A nanobody against ATP synthase subunit delta from Legionellales

The surface this nanobody covers on the delta subunit is mostly helical. It is made largely of leucine, isoleucine, valine and alanine side chains, with a few polar and charged groups among them. No experiments contribute here: every structure and every effect on binding is a computational prediction.

Target sequence: MSQYLTMARPYAKALMGQAEQAQTTREWLLVLSTLKQAVQVQAMRSILDSPHYQDHQRESILLDVVAALPDLSDSFLKTVKDFVKVLSCNQRLAILPEIFQLYQSQLEKREGVVTAQVRSARALVDKEVASVKQYLNSTLSAQAQLELSVDASLIGGIVIQVGSWVLDGSVSNRLARLSESLRG

Starting nanobody: QVQLQESGGGLVQPGGSLRLSCAASGDTGIRILFGWYRQAPGHQRELVAVKLNNSILHYTESVKGRFTISRDNARKMVYLQMNSLKPEDTAVYYCNAFVISIRNYIVEAYEYWGQGTQVTVSS

Predicted starting complex, target first:
Amino acid sequence: MSQYLTMARPYAKALMGQAEQAQTTREWLLVLSTLKQAVQVQAMRSILDSPHYQDHQRESILLDVVAALPDLSDSFLKTVKDFVKVLSCNQRLAILPEIFQLYQSQLEKREGVVTAQVRSARALVDKEVASVKQYLNSTLSAQAQLELSVDASLIGGIVIQVGSWVLDGSVSNRLARLSESLRG
Amino acid sequence: QVQLQESGGGLVQPGGSLRLSCAASGDTGIRILFGWYRQAPGHQRELVAVKLNNSILHYTESVKGRFTISRDNARKMVYLQMNSLKPEDTAVYYCNAFVISIRNYIVEAYEYWGQGTQVTVSS
Repeated sequence: MSQYLTMARPYAKALMGQAEQAQTTREWLLVLSTLKQAVQVQAMRSILDSPHYQDHQRESILLDVVAALPDLSDSFLKTVKDFVKVLSCNQRLAILPEIFQLYQSQLEKREGVVTAQVRSARALVDKEVASVKQYLNSTLSAQAQLELSVDASLIGGIVIQVGSWVLDGSVSNRLARLSESLRG
Repeated sequence: QVQLQESGGGLVQPGGSLRLSCAASGDTGIRILFGWYRQAPGHQRELVAVKLNNSILHYTESVKGRFTISRDNARKMVYLQMNSLKPEDTAVYYCNAFVISIRNYIVEAYEYWGQGTQVTVSS
């Protein structure tokens, strides 16, 4: 198991507890998703990893990113500021992607939502996306949220992954018609 | 989808000044990071300056004190003011932006580049 995942687990658990009490679980998902994306941008990583910047400068940078988000209350943003400060003081800004990963997983379990990575030979149109979502909702007894990508090398036309579960469309009777139309 | 268009390049004598402009158009989303890069012939593209919405993030050392990145939110413009230009500043300058899109509380980030504008500092 990743050392970053081990270090991130108590932060993600504490955030989920606080967010449920404050009824801000979705706002925290948005903020953590944003922070995860920000620390993965090459220009941002170079600066955040540089010894030329002090901790308070790194905090200010991340809070500037969060401030661009719409419809967040001042009281919630104060809570975000406190969280970023705690991570910075413990030199844990680098584990923000793992905190997001664990927080998202905890929230999905509580809400009965699963994320499915859908790779297809060509971009899916809206009707096809709805078909895949309806199939997954029924098959997994959960609400599927799709992450779509195109991989023209796919022989079977479509591959769906949910965690460790993988469905190749070429071997699925329920997706056979869609898979054949994508195999073109 | 965002389109970026640079302007303001040209030929200038050493010690001169130019102001580069970058206009954003299309479905601009939430722009969170703005950059200027440059590429001289035979060299790799290098970062020149980077700005967030409310703060300046970084200048490469060779341009510190001479170049200033700024933004006009009302006009959706980003600028690079270049003073005390030197022959080694000769390059094609590209503007760059990171844009986020929010969907169901999940964020996706996208990187966009302009087509570039030539800056030539004659010796």

Numbering runs sequentially along each chain and follows no antibody scheme. At the start, the binder's CDR2 lies against target I47, I61 and D64, its CDR3 covers the target helix from R26 to Q37, and its CDR1 touches target A68. Each variant is made from the parent, the best design so far, and compared with it. Substitutions always refer to the binder.

The first variant is L57→Y + Y105→S. In CDR2, L57 rests on target I47 and I61 and makes a backbone hydrogen bond to target Y53. In CDR3, Y105 covers target R26, L29 and L30, with a backbone-to-backbone bond to L30. The variant ranks far worse. Neither new residue holds a steady contact, the pose shifts, and CDR2 loses hydrogen bonds to target D64. Two hydrophobic anchors disappear together, so their shares of the loss are unknown.

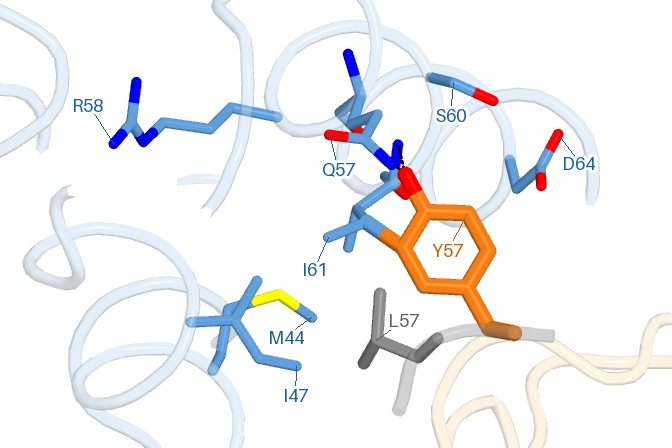
L57→Y near target M44, I47, I61 and D64, with the old side chain in gray, the new one in orange and target residues in blue. These views use one predicted model apiece and draw its polar contacts as dashes; only those that persist from model to model count as bonds in the text.

I102→V shortens a CDR3 side chain that touches both target L30 and P70. The predicted loss is large. Valine keeps L30 but no longer reaches P70, and in the shifted pose binder N54 leaves target D64. Isoleucine's extra carbon probably lets it bridge two parts of the target and steady the binder.

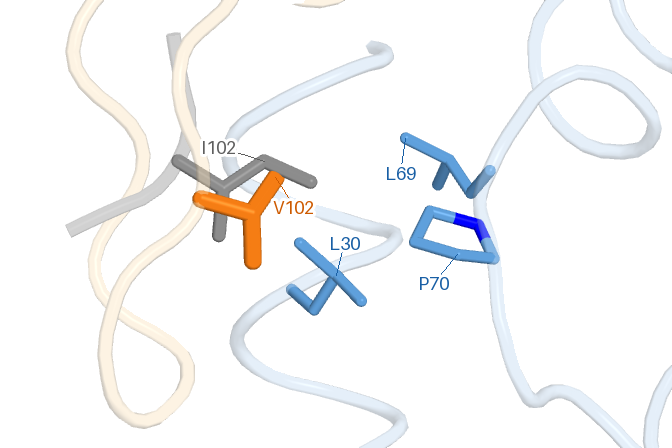
I102→V with target L30, L69 and P70.

In N53→K + V107→L, the old N53 in CDR2 only grazes target D64 and A68. V107 in CDR3 sits against target S33, T34 and Q37, with backbone hydrogen bonds to S33 and Q37. This variant is much less likely to bind, by the model. K53 finds no lasting partner despite the nearby aspartate, and L107 retains only packing on S33. The binder moves, gaining a salt bridge from its R103 to target D126 but losing its N54 contacts with target D64. Either larger side chain could be responsible.

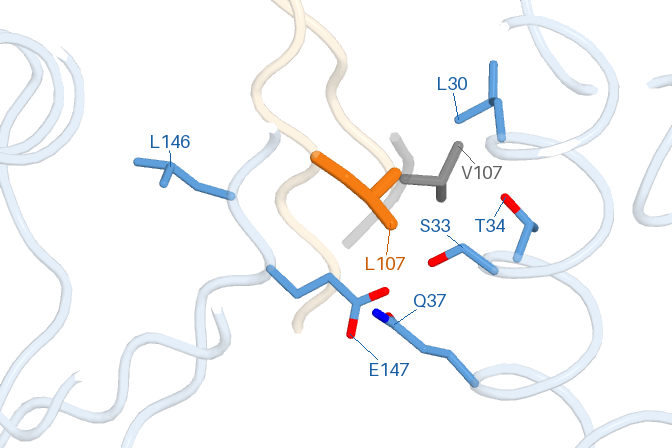
V107→L near target L30, S33, T34 and Q37, with the old binder superimposed on the new pose.

H58→W + V107→N pairs another change at 107 with one at H58, a CDR2 residue that leans on target I47. It underperforms badly in silico. W58 packs against and hydrogen bonds to target Y53, while N107 holds only target S33. The pose changes, and binder L57 loses its contacts with target I47 and Y53. The new tryptophan contacts apparently do not repay what is displaced.

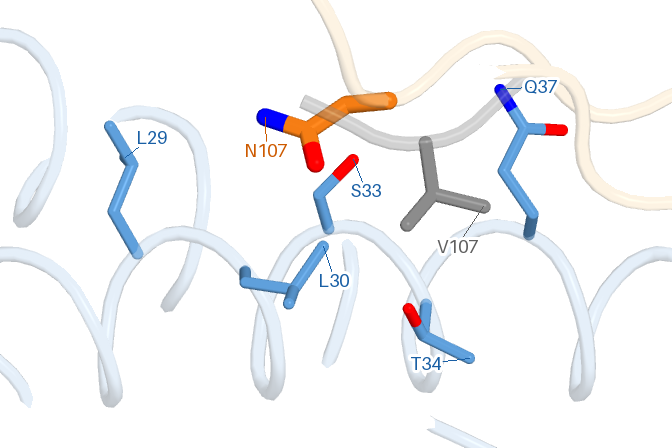
V107→N beside target S33, T34 and Q37.

N104→Y + V107→T replaces a CDR3 asparagine that brushes target Q145 and gives V107, on target S33, T34 and Q37, a polar counterpart of the same shape. The variant ranks worse. Y104 has no stable contact. T107 adds hydrogen bonds to target S33 and T34 but packs only on T34, and binder Y105 stops packing on target L30. The added bonds may be a poor trade for nonpolar contact, though the tyrosine could also contribute.

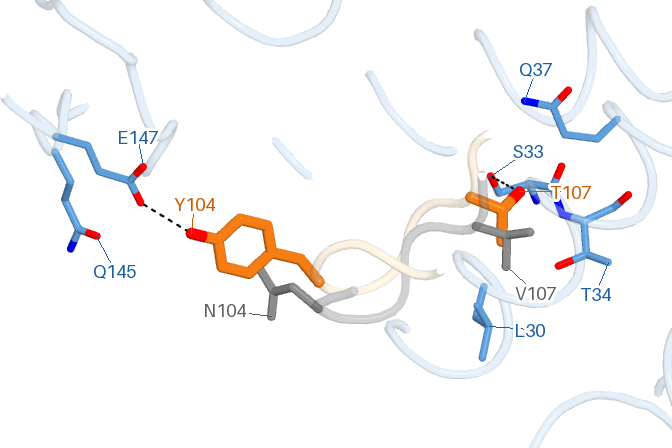
N104→Y + V107→T with target S33, T34, Q37 and Q145.

I32→F + I106→L alters I32 in CDR1, which hardly reaches target V65 and A68, and I106 in CDR3, which lies on target L29 and F100. It outperforms the starting design in silico and becomes the parent. F32 now packs on target V65, while L106 keeps the same partners as isoleucine. Binder L33 also meets target M44, and binder N53 and A109 gain backbone hydrogen bonds to target D64 and Q37, respectively. The ring plausibly fills a gap, but this pair alone cannot assign the credit.

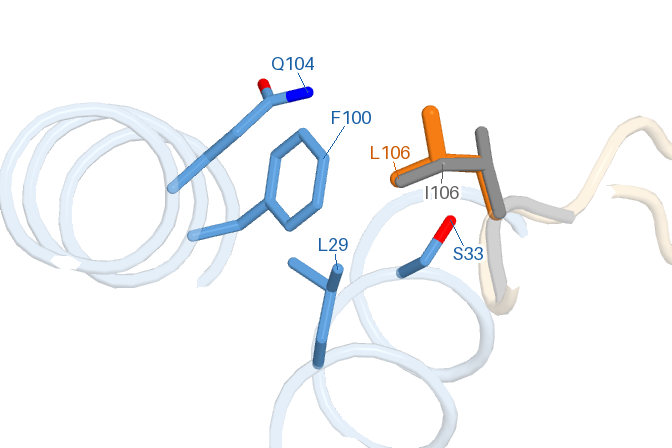
I106→L with target L29, S33, F100 and Q104.

F32→Y + N53→F adds a hydroxyl to the ring on target V65 and replaces the asparagine whose backbone bonds to target D64. The result is a large predicted loss. Y32 stays on V65, but F53 packs on target A68 without the D64 bond, and binder I30 loses target A68 and P70. F53 may crowd out I30, or the hydroxyl may suit its nonpolar surroundings poorly.

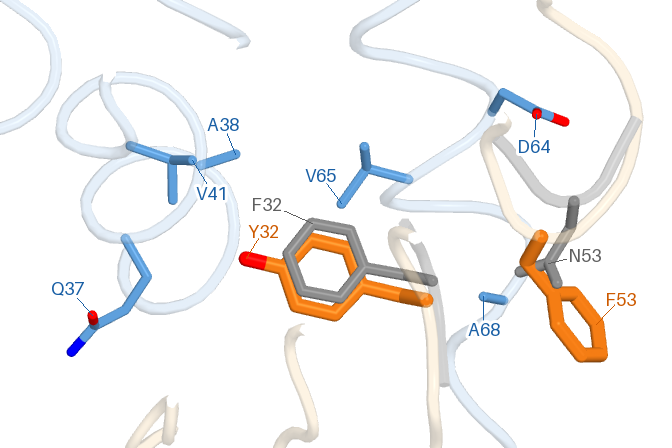
F32→Y + N53→F near target D64, V65 and A68.

N53→L + Y105→N changes the same asparagine at target D64, along with the tyrosine spanning target R26, L29 and L30. It ranks far below the parent. The model cannot place this binder with confidence, so there are no new contacts to interpret. Losing the broad ring is a plausible cause, although the leucine may matter too.

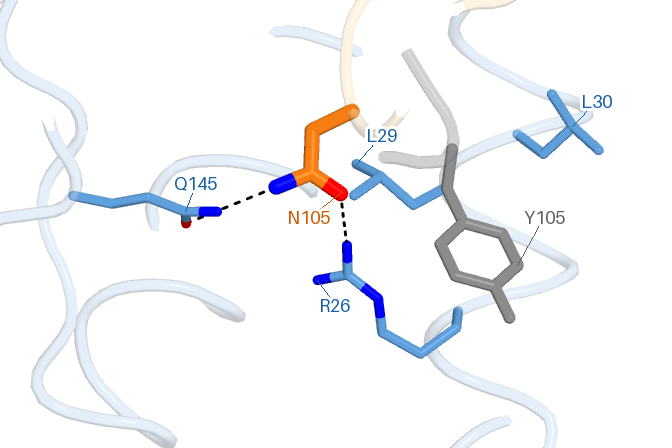
Y105→N with target R26, L29 and L30.

F98→L swaps the CDR3 ring on target V41 for a smaller aliphatic group. By the model, the variant is less likely to bind. L98 still touches V41, but the backbone bonds from binder N53 to target D64 and binder A109 to target Q37 vanish. The ring's bulk may help hold the neighboring loops in position.

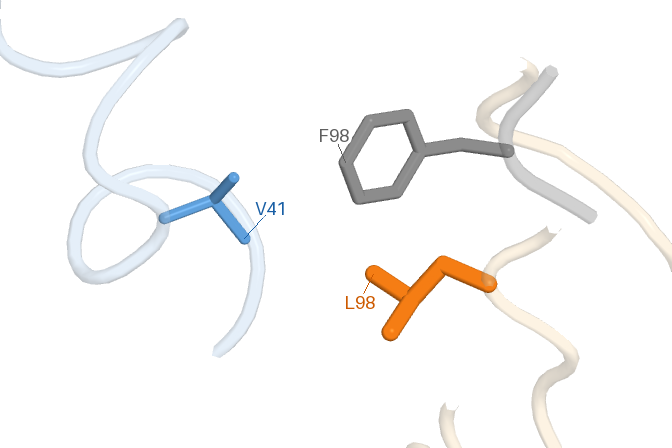
F98→L against target V41.

L57→R + F98→L repeats that substitution at target V41 and also replaces the leucine on target I47 and I61. The variant underperforms by a wide margin in silico. R57 merely skims target Y53, L98 almost leaves V41, and binder I30 and L33 lose their contacts with target A68, P70 and M44. Since the loss exceeds that of F98→L alone, arginine probably adds harm, as expected for a charge placed on two isoleucines.

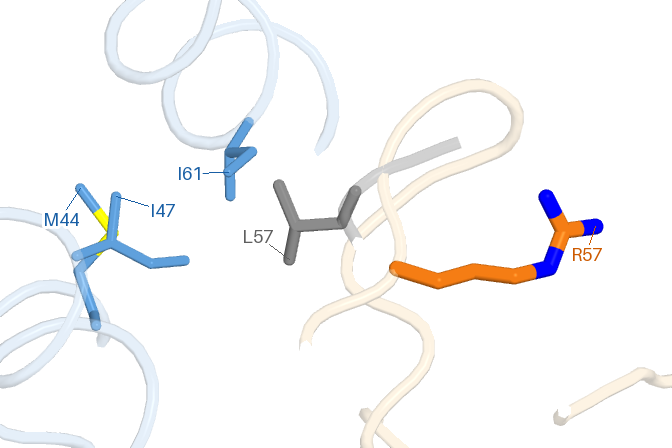
L57→R with target M44, I47 and I61.

Y105→R changes only the tyrosine lying across target R26, L29 and L30. It brings a large predicted loss. R105 touches just R26, putting two positive charges close together, and both leucine contacts and the backbone bond to L30 are gone. Repulsion may contribute, but serine and asparagine here also appear in poor variants, so the missing aromatic surface is the likelier common cause.

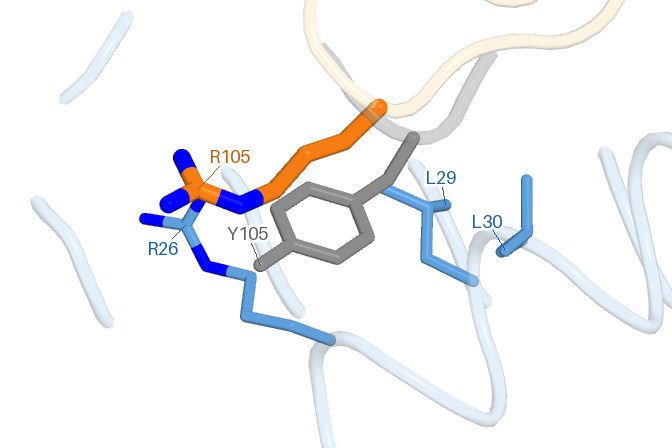
Y105→R beside target R26, L29 and L30.

I100→L moves the branch point of a CDR3 side chain in only marginal contact with target T34 and L69. The variant ranks better and is carried forward as the parent. L100 is just as marginal, while binder A109 gains packing on target Q37 and binder V107 loses its backbone bond to that residue. These contacts do not explain the gain.

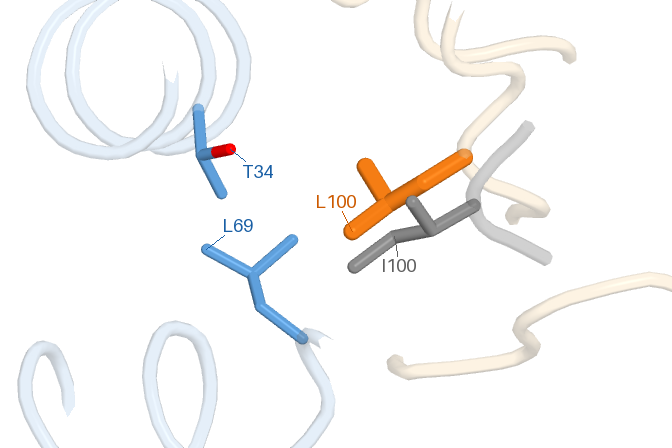
I100→L with target T34 and L69.

V107→A trims the valine that now packs on target S33, T34 and Q37 and bonds through its backbone to S33. The ranking is essentially unchanged, and the parent keeps valine. A107 preserves everything except the Q37 contact, and binder L100 settles onto target T34. A small nonpolar residue seems sufficient here.

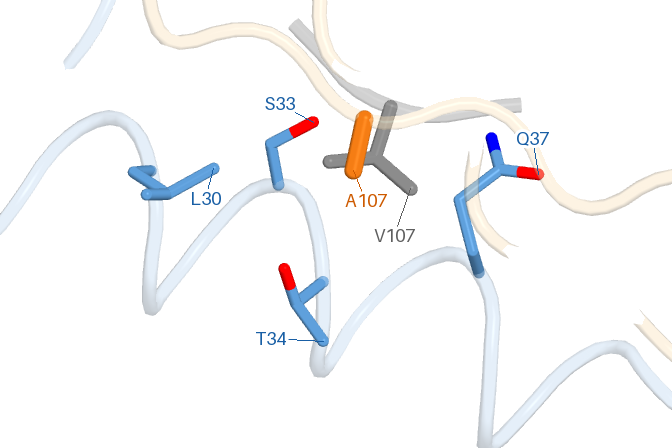
V107→A with target S33, T34 and Q37.

V107→L, this time alone, enlarges the same residue on target S33, T34 and Q37. The model finds it far less likely to bind. L107 adds packing on target L30 and a backbone bond to Q37, yet binder I30 loses target A68, binder N54 loses packing on target D64, and binder A109 loses its bond to Q37. Leucine probably acts as a wedge, gaining local contact while disturbing the wider fit.

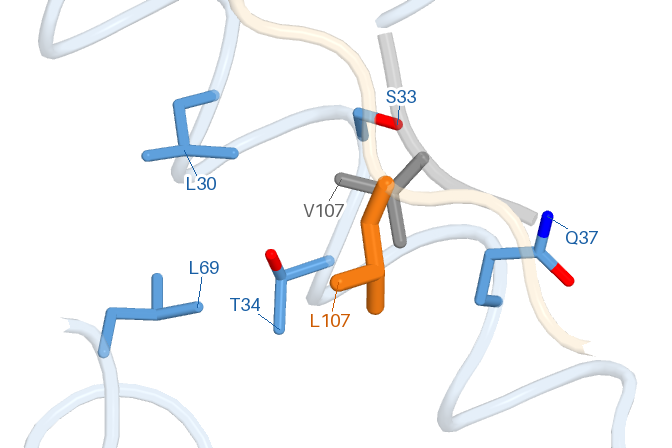
V107→L with target L30, S33, T34 and Q37.

H58→Y puts a different ring where histidine rests on target I47. It performs about as well as the parent in silico and is not adopted. Y58 makes the same contact, suggesting that either ring serves.

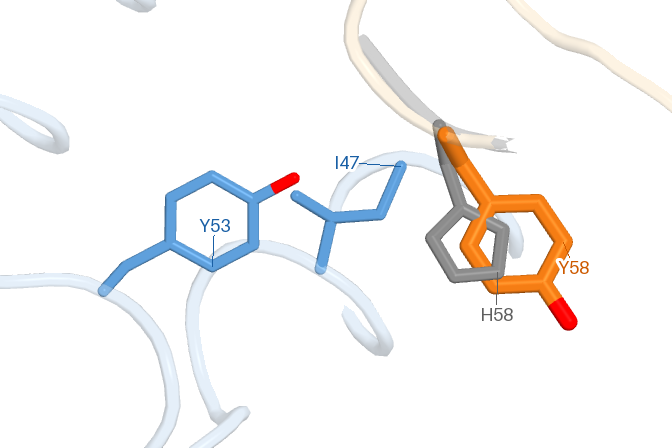
H58→Y with target I47 and Y53.

H58→Q + V107→L removes that ring from target I47 and again enlarges the valine on target S33, T34 and Q37. It ranks much worse. Q58 scarcely meets I47, and L107 reaches target L30. Binder I102 loses target P70, while binder Y105 loses target L29 and its backbone bond to L30. V107→L alone already gives a large predicted loss, so the effect of glutamine is uncertain.

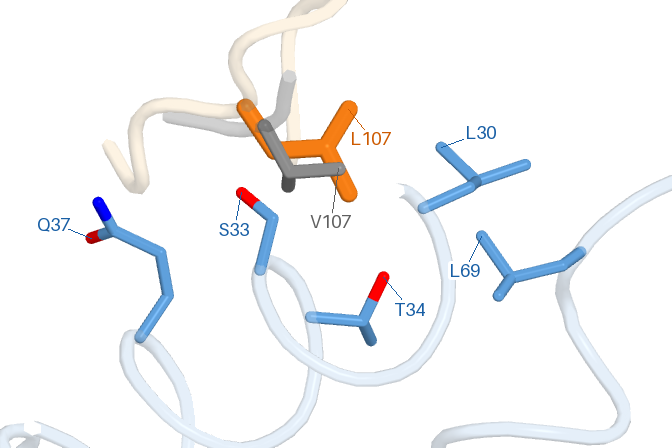
V107→L, in the variant with H58→Q, near target L30, S33, T34 and Q37.

L106→I restores the original residue against target L29 and F100. There is no clear predicted gain or loss, and the parent retains leucine. Isoleucine touches the same two residues, which suggests that I32→F supplied the benefit in the earlier pair.

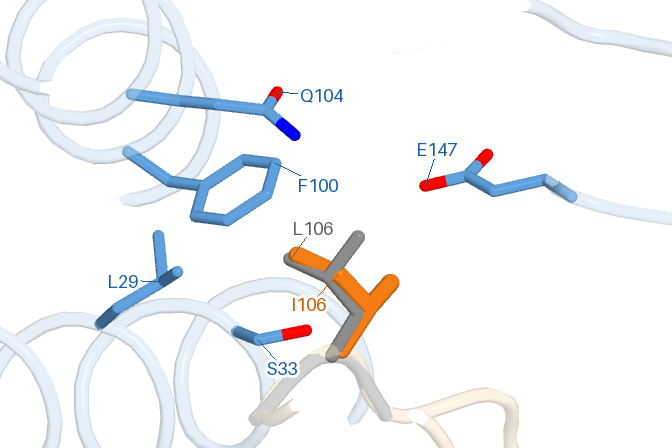
L106→I with target L29, S33, F100 and Q104.

The best design overall carries I32→F + I100→L + I106→L. It ranks far better than the start, and its predicted interface is confident.

Final nanobody: QVQLQESGGGLVQPGGSLRLSCAASGDTGIRFLFGWYRQAPGHQRELVAVKLNNSILHYTESVKGRFTISRDNARKMVYLQMNSLKPEDTAVYYCNAFVLSIRNYLVEAYEYWGQGTQVTVSS

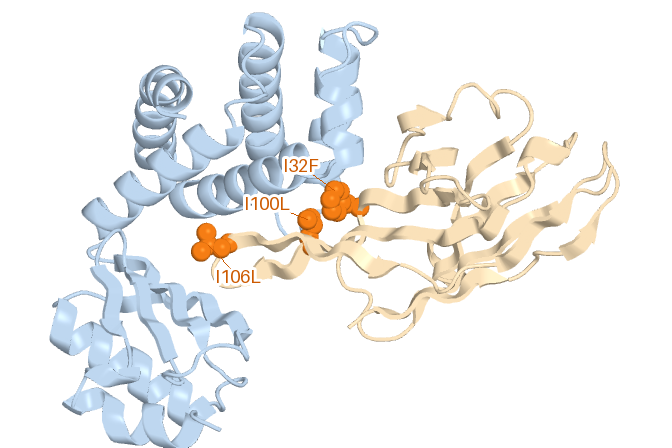
The final complex, with the target in pale blue, the binder in pale orange and the side chains changed from the start as orange spheres.

For this target, the predictions favor closely fitted hydrophobic side chains around a polar anchor at target D64, which binder N53, N54 and S55 hold with hydrogen bonds. In CDR3 they favor I102 bridging target L30 and P70, Y105 across target R26, L29 and L30, and F98 on target V41. Position 106 accepts leucine or isoleucine, 107 suits valine or alanine, and 100 prefers leucine for reasons that remain unclear. In the other loops they favor F32 on target V65, L57 on target I47 and I61, and histidine or tyrosine at 58.

The predictions argue against shrinking 98 or 102, putting leucine at 107, and placing arginine at 105 or probably 57. Replacing N53 or making 107 polar also looks unfavorable, though these occur only in pairs. Extra contacts at one position are a poor guide when they come at the expense of the rest of the interface.